# Editing a minibinder against a Parcubacteria four-helix bundle

The starting design is a 75-residue minibinder whose two helices, joined by a loop, lie against a four-helix bundle protein from the Parcubacteria group. None of these binders has been made or tested, so the structures and outcomes are all computed.

Target sequence: MIGFVKKLPKNSITERLIPQMVGAGTAVGSNYCEADCAESNKDFIHKMAIANKESKESKHFLRMIVVADPSSASQARSLWKEANELNMIIMTIIKKAKITEANKATRPSKFT

Starting design: SEREEEIEELRRLAEAAKKKAERLLEEMIELLEEAGLPVDEEVEEGVYFPFGMMAKGAVKMAEKIIEEIEEEEEE

Modelled complex:
């Protein structure tokens, strides 16, 4: 029987929430595994950008938790803010990595 | 110097990502448990990947950039 969790209603909301959370996290993990196996630093950076975009969607489930358990609203809002800040930090590092890669492509040759 | 400033910024960003991810992992699990949701290995992975693993990748990327800056030192 699905939804034996006593604190939340045993209903379609809790039944959908867990698989959606796991599915979103698995998608991020799959993209990261591709990045970890990347053949080049440029490819790694690209796959990290994709994974970071996927991770932004994981925050959507915080809203679903609040719908299922309104008493969690303050904690969920705090987590939402922290997750946004994490995504922004990661994006900043990605942008810096892209700049570093671009500079390598334009480094002067020894032949002048 | 511009190089030293960039290295310091990358270290600050990497540390911030690591600390935020650690806090998110702990608090998300707590939130799920308080909401009465089961927290098994599959659920823990679903929380770890978007936050913990992403932060790990970001730290690795920042360290790579620092290494490349230091390797560009020509004297």
């Amino acid at each position: 029987m699905i939804g034996f969790v006593k604190k939340l209603p045993k209903n379609s909301i809790t039944e959908r929430l867990i698989p959606q959370m796991v599915g979103a996290g698995t998608a991020v993990g799959s993209n990261y595994c591709e990045a970890d196996c990347a053949e080049s630093n440029k490819d790694f950076i690209h796959k990290m950008a994709i994974a970071n975009k996927e991770s932004k969607e994981s925050k959507h489930f915080l809203r679903m938790i609040v719908v299922a358990d309104p008493s969690s609203a303050s904690q969920a809002r705090s987590l939402w803010k922290e997750a946004n800040e994490l995504n922004m930090i990661i994006m900043t590092i990605i942008k810096k990595a892209k700049i570093t890669e671009a500079n390598k492509a334009t480094r002067p040759s020894k032949f002048t | 110097s511009e190089r030293e400033e960039e290295i310091e910024e990358l270290r600050r960003l990497a540390e911030a990502a690591k600390k935020k991810a650690e806090r998110l992992l702990e608090e998300m699990i707590e939130l799920l448990e308080e909401a009465g949701l089961p927290v098994d290995e599959e659920v823990e992975e679903g929380v770890y990947f978007p936050f913990g693993m992403m932060a790990k990748g970001a730290v690795k990327m920042a360290e790579k950039i620092i290494e490349e800056i230091e390797e560009e030192e020509e004297e």

The binder's first helix lays Leu13, Leu24 and Leu31 along a largely nonpolar stretch of the target that includes Ile93, Ile89, Leu86 and Leu79. Its second helix runs from the target's Ile18 past Tyr32 and Met48 to Arg107. Salt bridges line the edges.

Each mutant is compared with the parent, the best design up to that point. All edits are to the binder.

## Leucine 10 to glutamate, glutamate 27 to asparagine, glutamate 42 to serine

Q: These residues touch the target's Lys96, Leu79 and Val22, respectively. Would the edits hurt how the binder sticks?

A: Yes, they are predicted to hurt badly, and the parent stays. No reliable bound arrangement emerges. Each edit removes nonpolar side-chain surface, which may matter, but their effects cannot be separated.

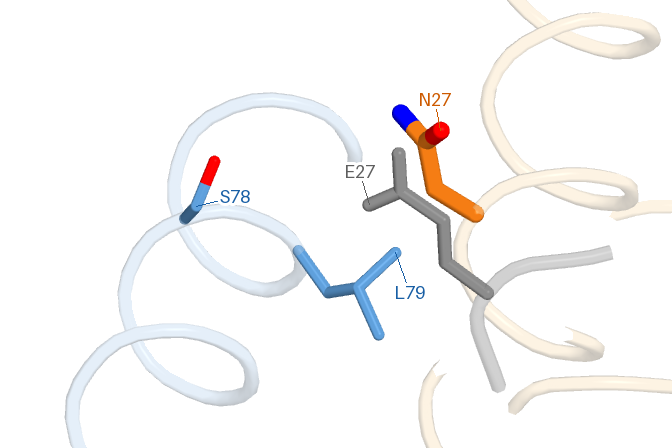
Glutamate 27 to asparagine near the target's Ser78 and Leu79, with the old side chain gray, the new one orange and target residues blue. Throughout, dashed lines are the polar contacts of just the one model drawn; the text goes by what most predictions agree on, which may be fewer bonds.

## Leucine 13 to methionine, phenylalanine 49 to tyrosine

Q: Leu13 rests on the target's Ile89, Thr92, Ile93 and Lys96, and Phe49 on its Gly25, Thr26, Val28 and Gly29. Is this mutant an upgrade or a downgrade?

A: Neither; the prediction is a sideways move, so the parent remains. Met13 loses only the target's Ile89, and Tyr49 keeps the same neighbors. Both swaps roughly preserve size and nonpolar surface, which probably explains the tolerance.

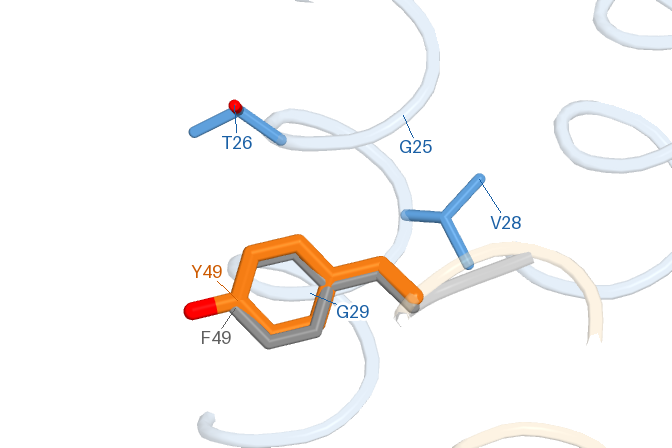
Phenylalanine 49 to tyrosine beside the target's Gly25, Thr26, Val28 and Gly29.

## Leucine 24 to aspartate, alanine 58 to threonine, glutamate 72 to lysine

Q: Leu24 contacts the target's Leu79, Glu82, Ala83 and Leu86. Ala58 meets its Ile90, and Glu72 pairs with its Arg107. Would you keep this mutant or drop it?

A: Drop it; predicted binding suffers greatly. Asp24 loses the target's Ala83 and Leu86 and puts a negative charge beside its Glu82. Lys72 gives up the salt bridge, while Thr58 adds contact with the target's Ile93. Lost packing and mismatched charges are plausible causes.

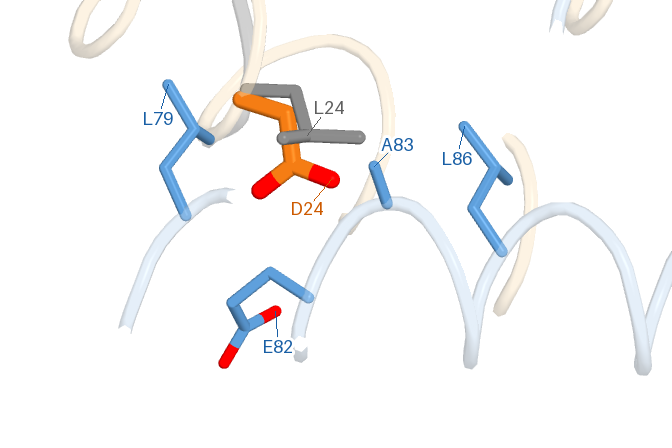
Leucine 24 to aspartate among the target's Leu79, Glu82, Ala83 and Leu86.

## Glutamate 34 to glutamine, glutamate 74 to aspartate

Q: Glu34 grazes the target's Asp69 and Gln75, and Glu74 has no lasting partner there. Is the mutant a stronger or weaker binder than the parent?

A: Neither; it is predicted to be about on par and is set aside. The contacts are unchanged, as might be expected of mild swaps at the margins.

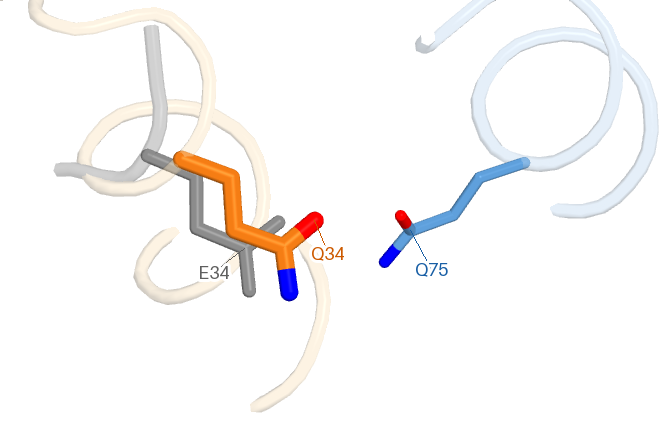
Glutamate 34 to glutamine near the target's Gln75.

## Leucine 10 to tyrosine, isoleucine 65 to valine

Q: Both residues touch the target's Lys96, and Ile65 also reaches its Ala97 and Thr100. Would these edits hurt binding?

A: No, the prediction shows no real effect, and the parent stays. Tyr10 adds packing on the target's Ile93 and Ala97, with hydrogen bonds to its Thr100 and the backbone of Lys96 and Ala97. Val65 loses the target's Lys96. The new hydrogen bonds may merely replace ones to water.

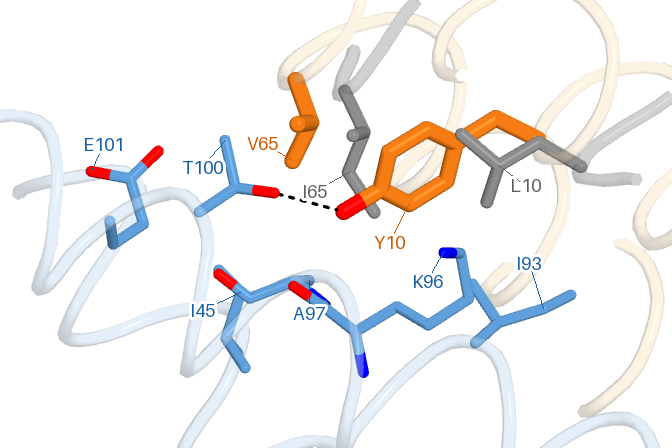
Isoleucine 65 to valine and leucine 10 to tyrosine around the target's Ile45, Ile93, Lys96, Ala97, Thr100 and Glu101.

## Alanine 58 to valine, glutamate 74 to arginine

Q: Ala58 sits against the target's Ile90, while Glu74 makes no persistent contact. Upgrade or downgrade?

A: A predicted downgrade, so it is discarded. Val58 also reaches the target's Ile93, but the binder's Leu13 loses the target's Thr92, as in the Thr58 mutant. Arg74 finds no partner. Position 58 may be too cramped for a branched side chain, though neither replacement is tried alone.

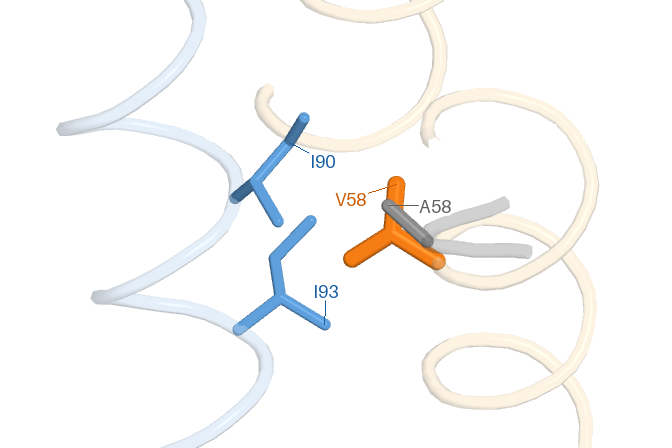
Alanine 58 to valine against the target's Ile90 and Ile93.

## Methionine 53 to leucine, methionine 54 to leucine

Q: Met53 lies on the target's Tyr32, and Met54 among its Val28, Met48, Ala51, Asn52 and Ile90. Keep or drop?

A: Keep it; predicted binding improves, and this becomes the parent. Leu53 retains the target's Tyr32, while Leu54 trades its Met48 for Ser55. Elsewhere, the binder's Leu32 shifts from the target's Met21 to Phe4 and Phe61. Leucine is less flexible than methionine, so the pair may fill this nonpolar site with less loss of freedom.

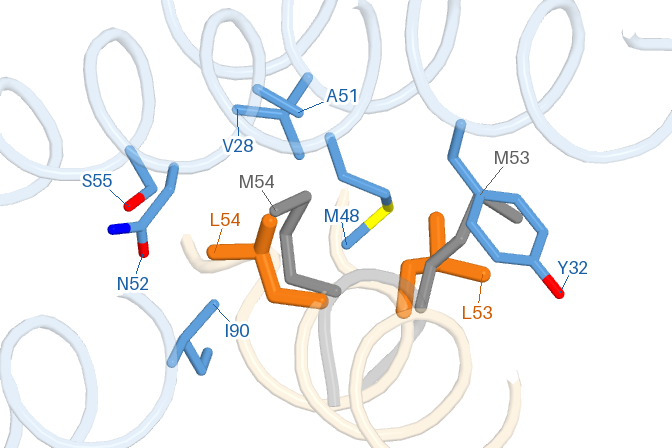
Methionines 54 and 53 to leucine beside the target's Val28, Tyr32, Met48, Ala51, Asn52, Ser55 and Ile90.

## Phenylalanine 49 to asparagine, leucine 53 to asparagine, leucine 54 to aspartate

Q: In this parent, Phe49 faces the target's Ser58, Phe61 and Leu62, while the leucines cover its Tyr32 and the pocket between Val28 and Ile90. Stronger or weaker?

A: Much weaker, by prediction, and it is dropped. The model finds no convincing way to seat the binder. Burying a charge at position 54 is a likely cost, but all three edits add polarity, and none can be singled out.

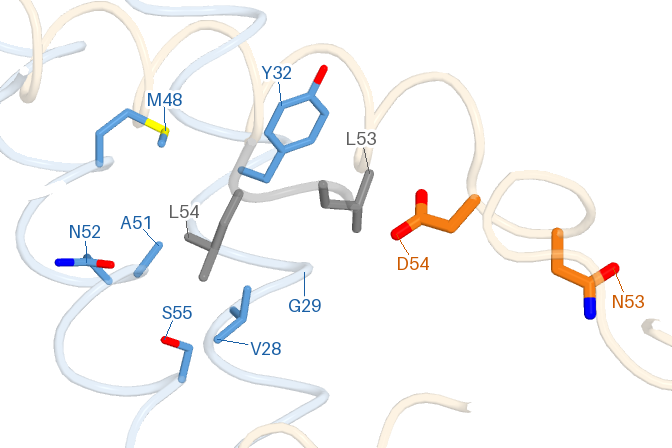
Leucine 54 to aspartate and leucine 53 to asparagine, overlaid on the parent's pose by the target's Val28, Gly29, Tyr32, Met48, Ala51, Asn52 and Ser55.

## Leucine 13 to arginine, methionine 28 to tyrosine

Q: Leu13 covers the target's Ile89, Thr92, Ile93 and Lys96, and Met28 touches its Phe61. Would these edits hurt binding?

A: Yes, a large loss is predicted, and the parent holds. Arg13 keeps no stable contact, and Tyr28 lies against the target's Leu62 and Leu79. Other first-helix contacts disappear too. Arginine probably suits the isoleucine patch poorly, and the bulky ring may displace the helix.

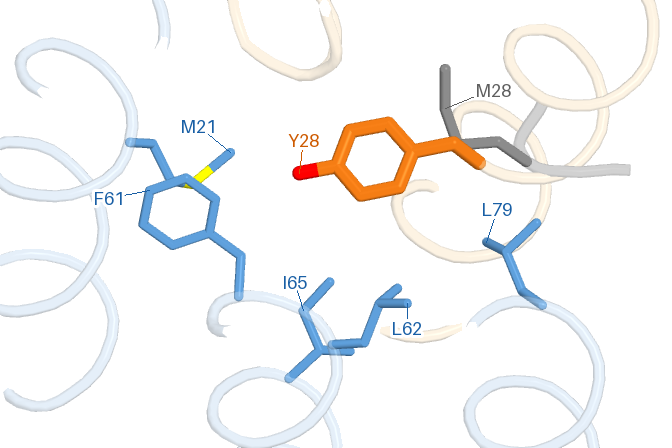
Methionine 28 to tyrosine among the target's Met21, Phe61, Leu62, Ile65 and Leu79.

## Leucine 13 to valine, alanine 55 to valine

Q: Leu13 spans the same patch around the target's Ile93, and Ala55 brushes its Ile90. Upgrade or downgrade?

A: A downgrade in predicted binding, so it is not kept. Val13 reaches only the target's Ile93, and Val55 meets its Leu86. Since the methionine mutant holds up, position 13 seems to need length as well as nonpolar character, although Val55 could share the blame.

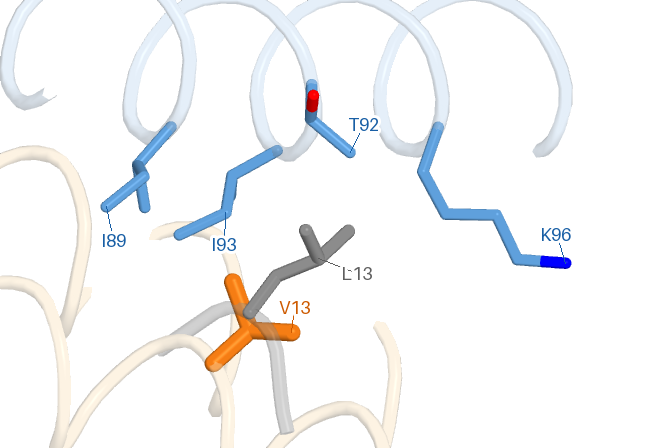
Leucine 13 to valine facing the target's Ile89, Thr92, Ile93 and Lys96.

## Glutamate 33 to arginine, glycine 46 to alanine, proline 50 to leucine

Q: Glu33 and Gly46 have no consistent target contacts, and Pro50 touches the target's Val28. Keep or drop?

A: Keep it; binding is predicted to improve, making this the parent. Ala46 meets the target's Val22. Leu50 nestles against its Ala24, Gly25 and Phe61 and makes a backbone hydrogen bond to its Ser55. Arg33 stays clear. Alanine and leucine favor helices more than glycine and proline do, so a steadier helix and fuller packing may both contribute.

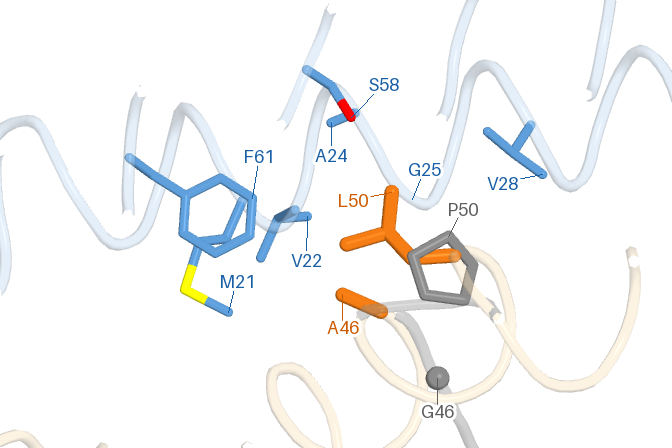
Proline 50 to leucine and glycine 46 to alanine near the target's Met21, Val22, Ala24, Gly25, Val28, Ser58 and Phe61.

## Alanine 21 to proline, alanine 35 to valine, glycine 57 to arginine

Q: Ala21 lightly touches the target's Leu86, Ala35 its Ile65 and Asp69, and Gly57 its Tyr32, Phe44 and Met48. Stronger or weaker?

A: Far weaker in the prediction, with no dependable complex, so the parent stays. Proline may break the first helix, and arginine may not fit where glycine sits. Light contact need not mean spare room.

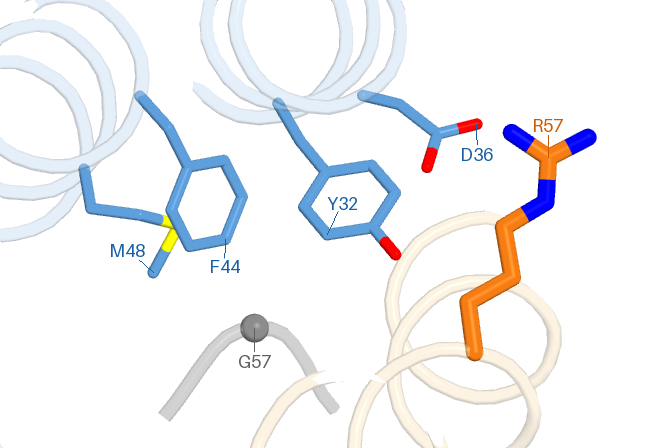
Glycine 57 to arginine, overlaid on the parent's pose by the target's Tyr32, Asp36, Phe44 and Met48.

## Leucine 32 to asparagine, phenylalanine 51 to asparagine, lysine 56 to isoleucine

Q: Leu32 rests on the target's Met21 and Ile65, Phe51 on its Ala83 and Leu86, and Lys56 on its Tyr32. Would these edits hurt binding?

A: Yes, the predicted harm is large, and the mutant is dropped. Asn32 and Ile56 hardly reach the old partners. Asn51 keeps the target's Leu86 and hydrogen-bonds to its Lys59, apparently too little to offset the lost packing.

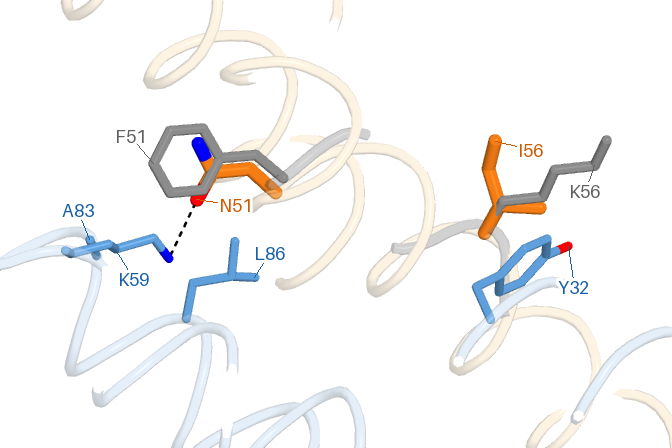
Phenylalanine 51 to asparagine and lysine 56 to isoleucine near the target's Tyr32, Lys59, Ala83 and Leu86.

## Alanine 35 to glycine, glutamate 74 to valine

Q: Ala35 skims the target's Ile65 and Asp69, and Glu74 remains unengaged. Upgrade or downgrade?

A: Neither; predicted binding moves sideways, and the parent remains. Gly35 forms a backbone-to-backbone hydrogen bond with the target's Leu8, and Val74 has no partner. Packing gains and losses elsewhere may cancel.

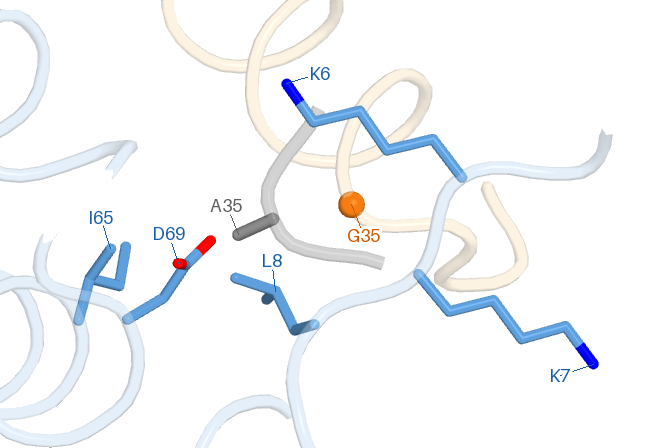
Alanine 35 to glycine near the target's Lys6, Lys7, Leu8, Ile65 and Asp69.

## Glutamate 27 to glutamine, phenylalanine 49 to alanine

Q: Glu27 touches the target's Leu79, and Phe49 now lies over its Gly25 and Gly29. Keep or drop?

A: Either way; predicted binding hardly shifts, so the parent stays. Gln27 preserves its contact, and Ala49 keeps only the target's Gly25. The aromatic ring appears dispensable in this parent.

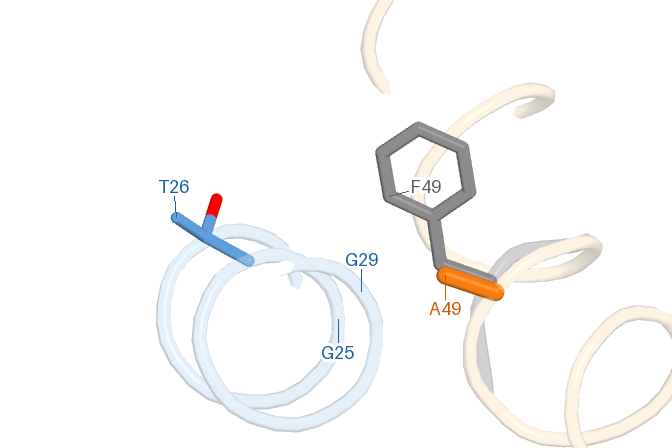
Phenylalanine 49 to alanine over the target's Gly25, Thr26 and Gly29.

## Phenylalanine 49 to asparagine, isoleucine 65 to valine

Q: Phe49 covers the target's Gly25 and Gly29, and Ile65 meets its Lys96 and Ala97. Stronger or weaker?

A: Stronger, by prediction, and both edits are carried forward. Asn49 packs against the target's Gly25 and hydrogen-bonds to its backbone, which glycine leaves accessible. Val65 contacts the target's Ala97 and Thr100. The hydrogen bond may help, but neither edit is isolated. Asn49 also appears in an earlier, far weaker mutant, suggesting that its neighbors matter.

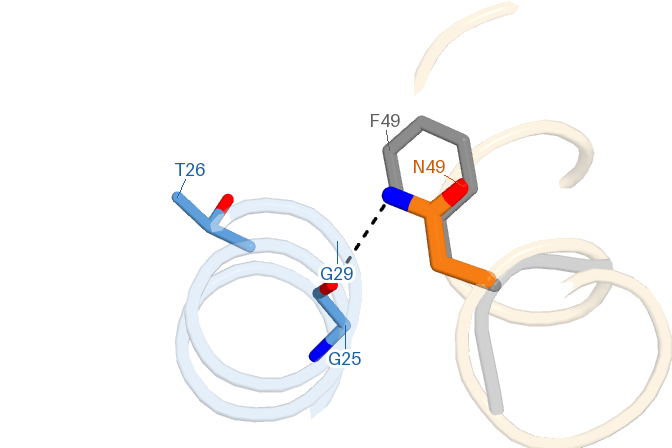
Phenylalanine 49 to asparagine over the target's Gly25, Thr26 and Gly29.

## The resulting design

That last mutant is the best overall, with a confidently modelled interface and far better predicted binding than the start. It carries Arg33, Ala46, Asn49, Leu50, Leu53, Leu54 and Val65.

Final sequence: SEREEEIEELRRLAEAAKKKAERLLEEMIELLREAGLPVDEEVEEAVYNLFGLLAKGAVKMAEKVIEEIEEEEEE

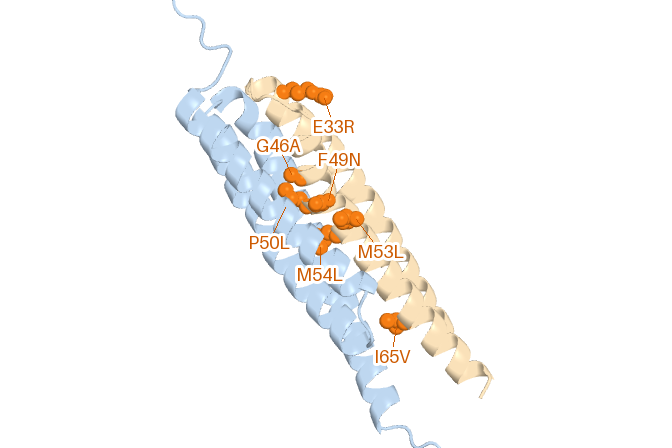
The whole final complex, with the target pale blue, the binder pale orange and side chains that differ from the start as orange spheres.

## What this target wants

The predictions favor sizeable nonpolar side chains on the binder's first helix: position 13 against the target's Ile89 and Ile93, position 24 against its Leu79 and Leu86, and position 32 against its Met21 and Ile65. On the second helix they favor leucines at 50, 53 and 54, covering the target's Phe61, Tyr32 and Ile90, with alanine at 46 and phenylalanine retained at 51. Met61, never edited, also packs broadly.

Polar groups fit at the edges, where the binder's Asn49 meets the target's backbone and its Lys20, Lys60 and Glu72 pair with the target's Glu82, Asp36 and Arg107. Binder positions 34 and 74 seem to matter little.

Because the edits come in groups, the cautions are inferences. The predictions argue against charged or small polar residues in the binder's nonpolar core, a shorter side chain at 13, extra bulk at 57 or 58, proline within the first helix, and like charges facing each other.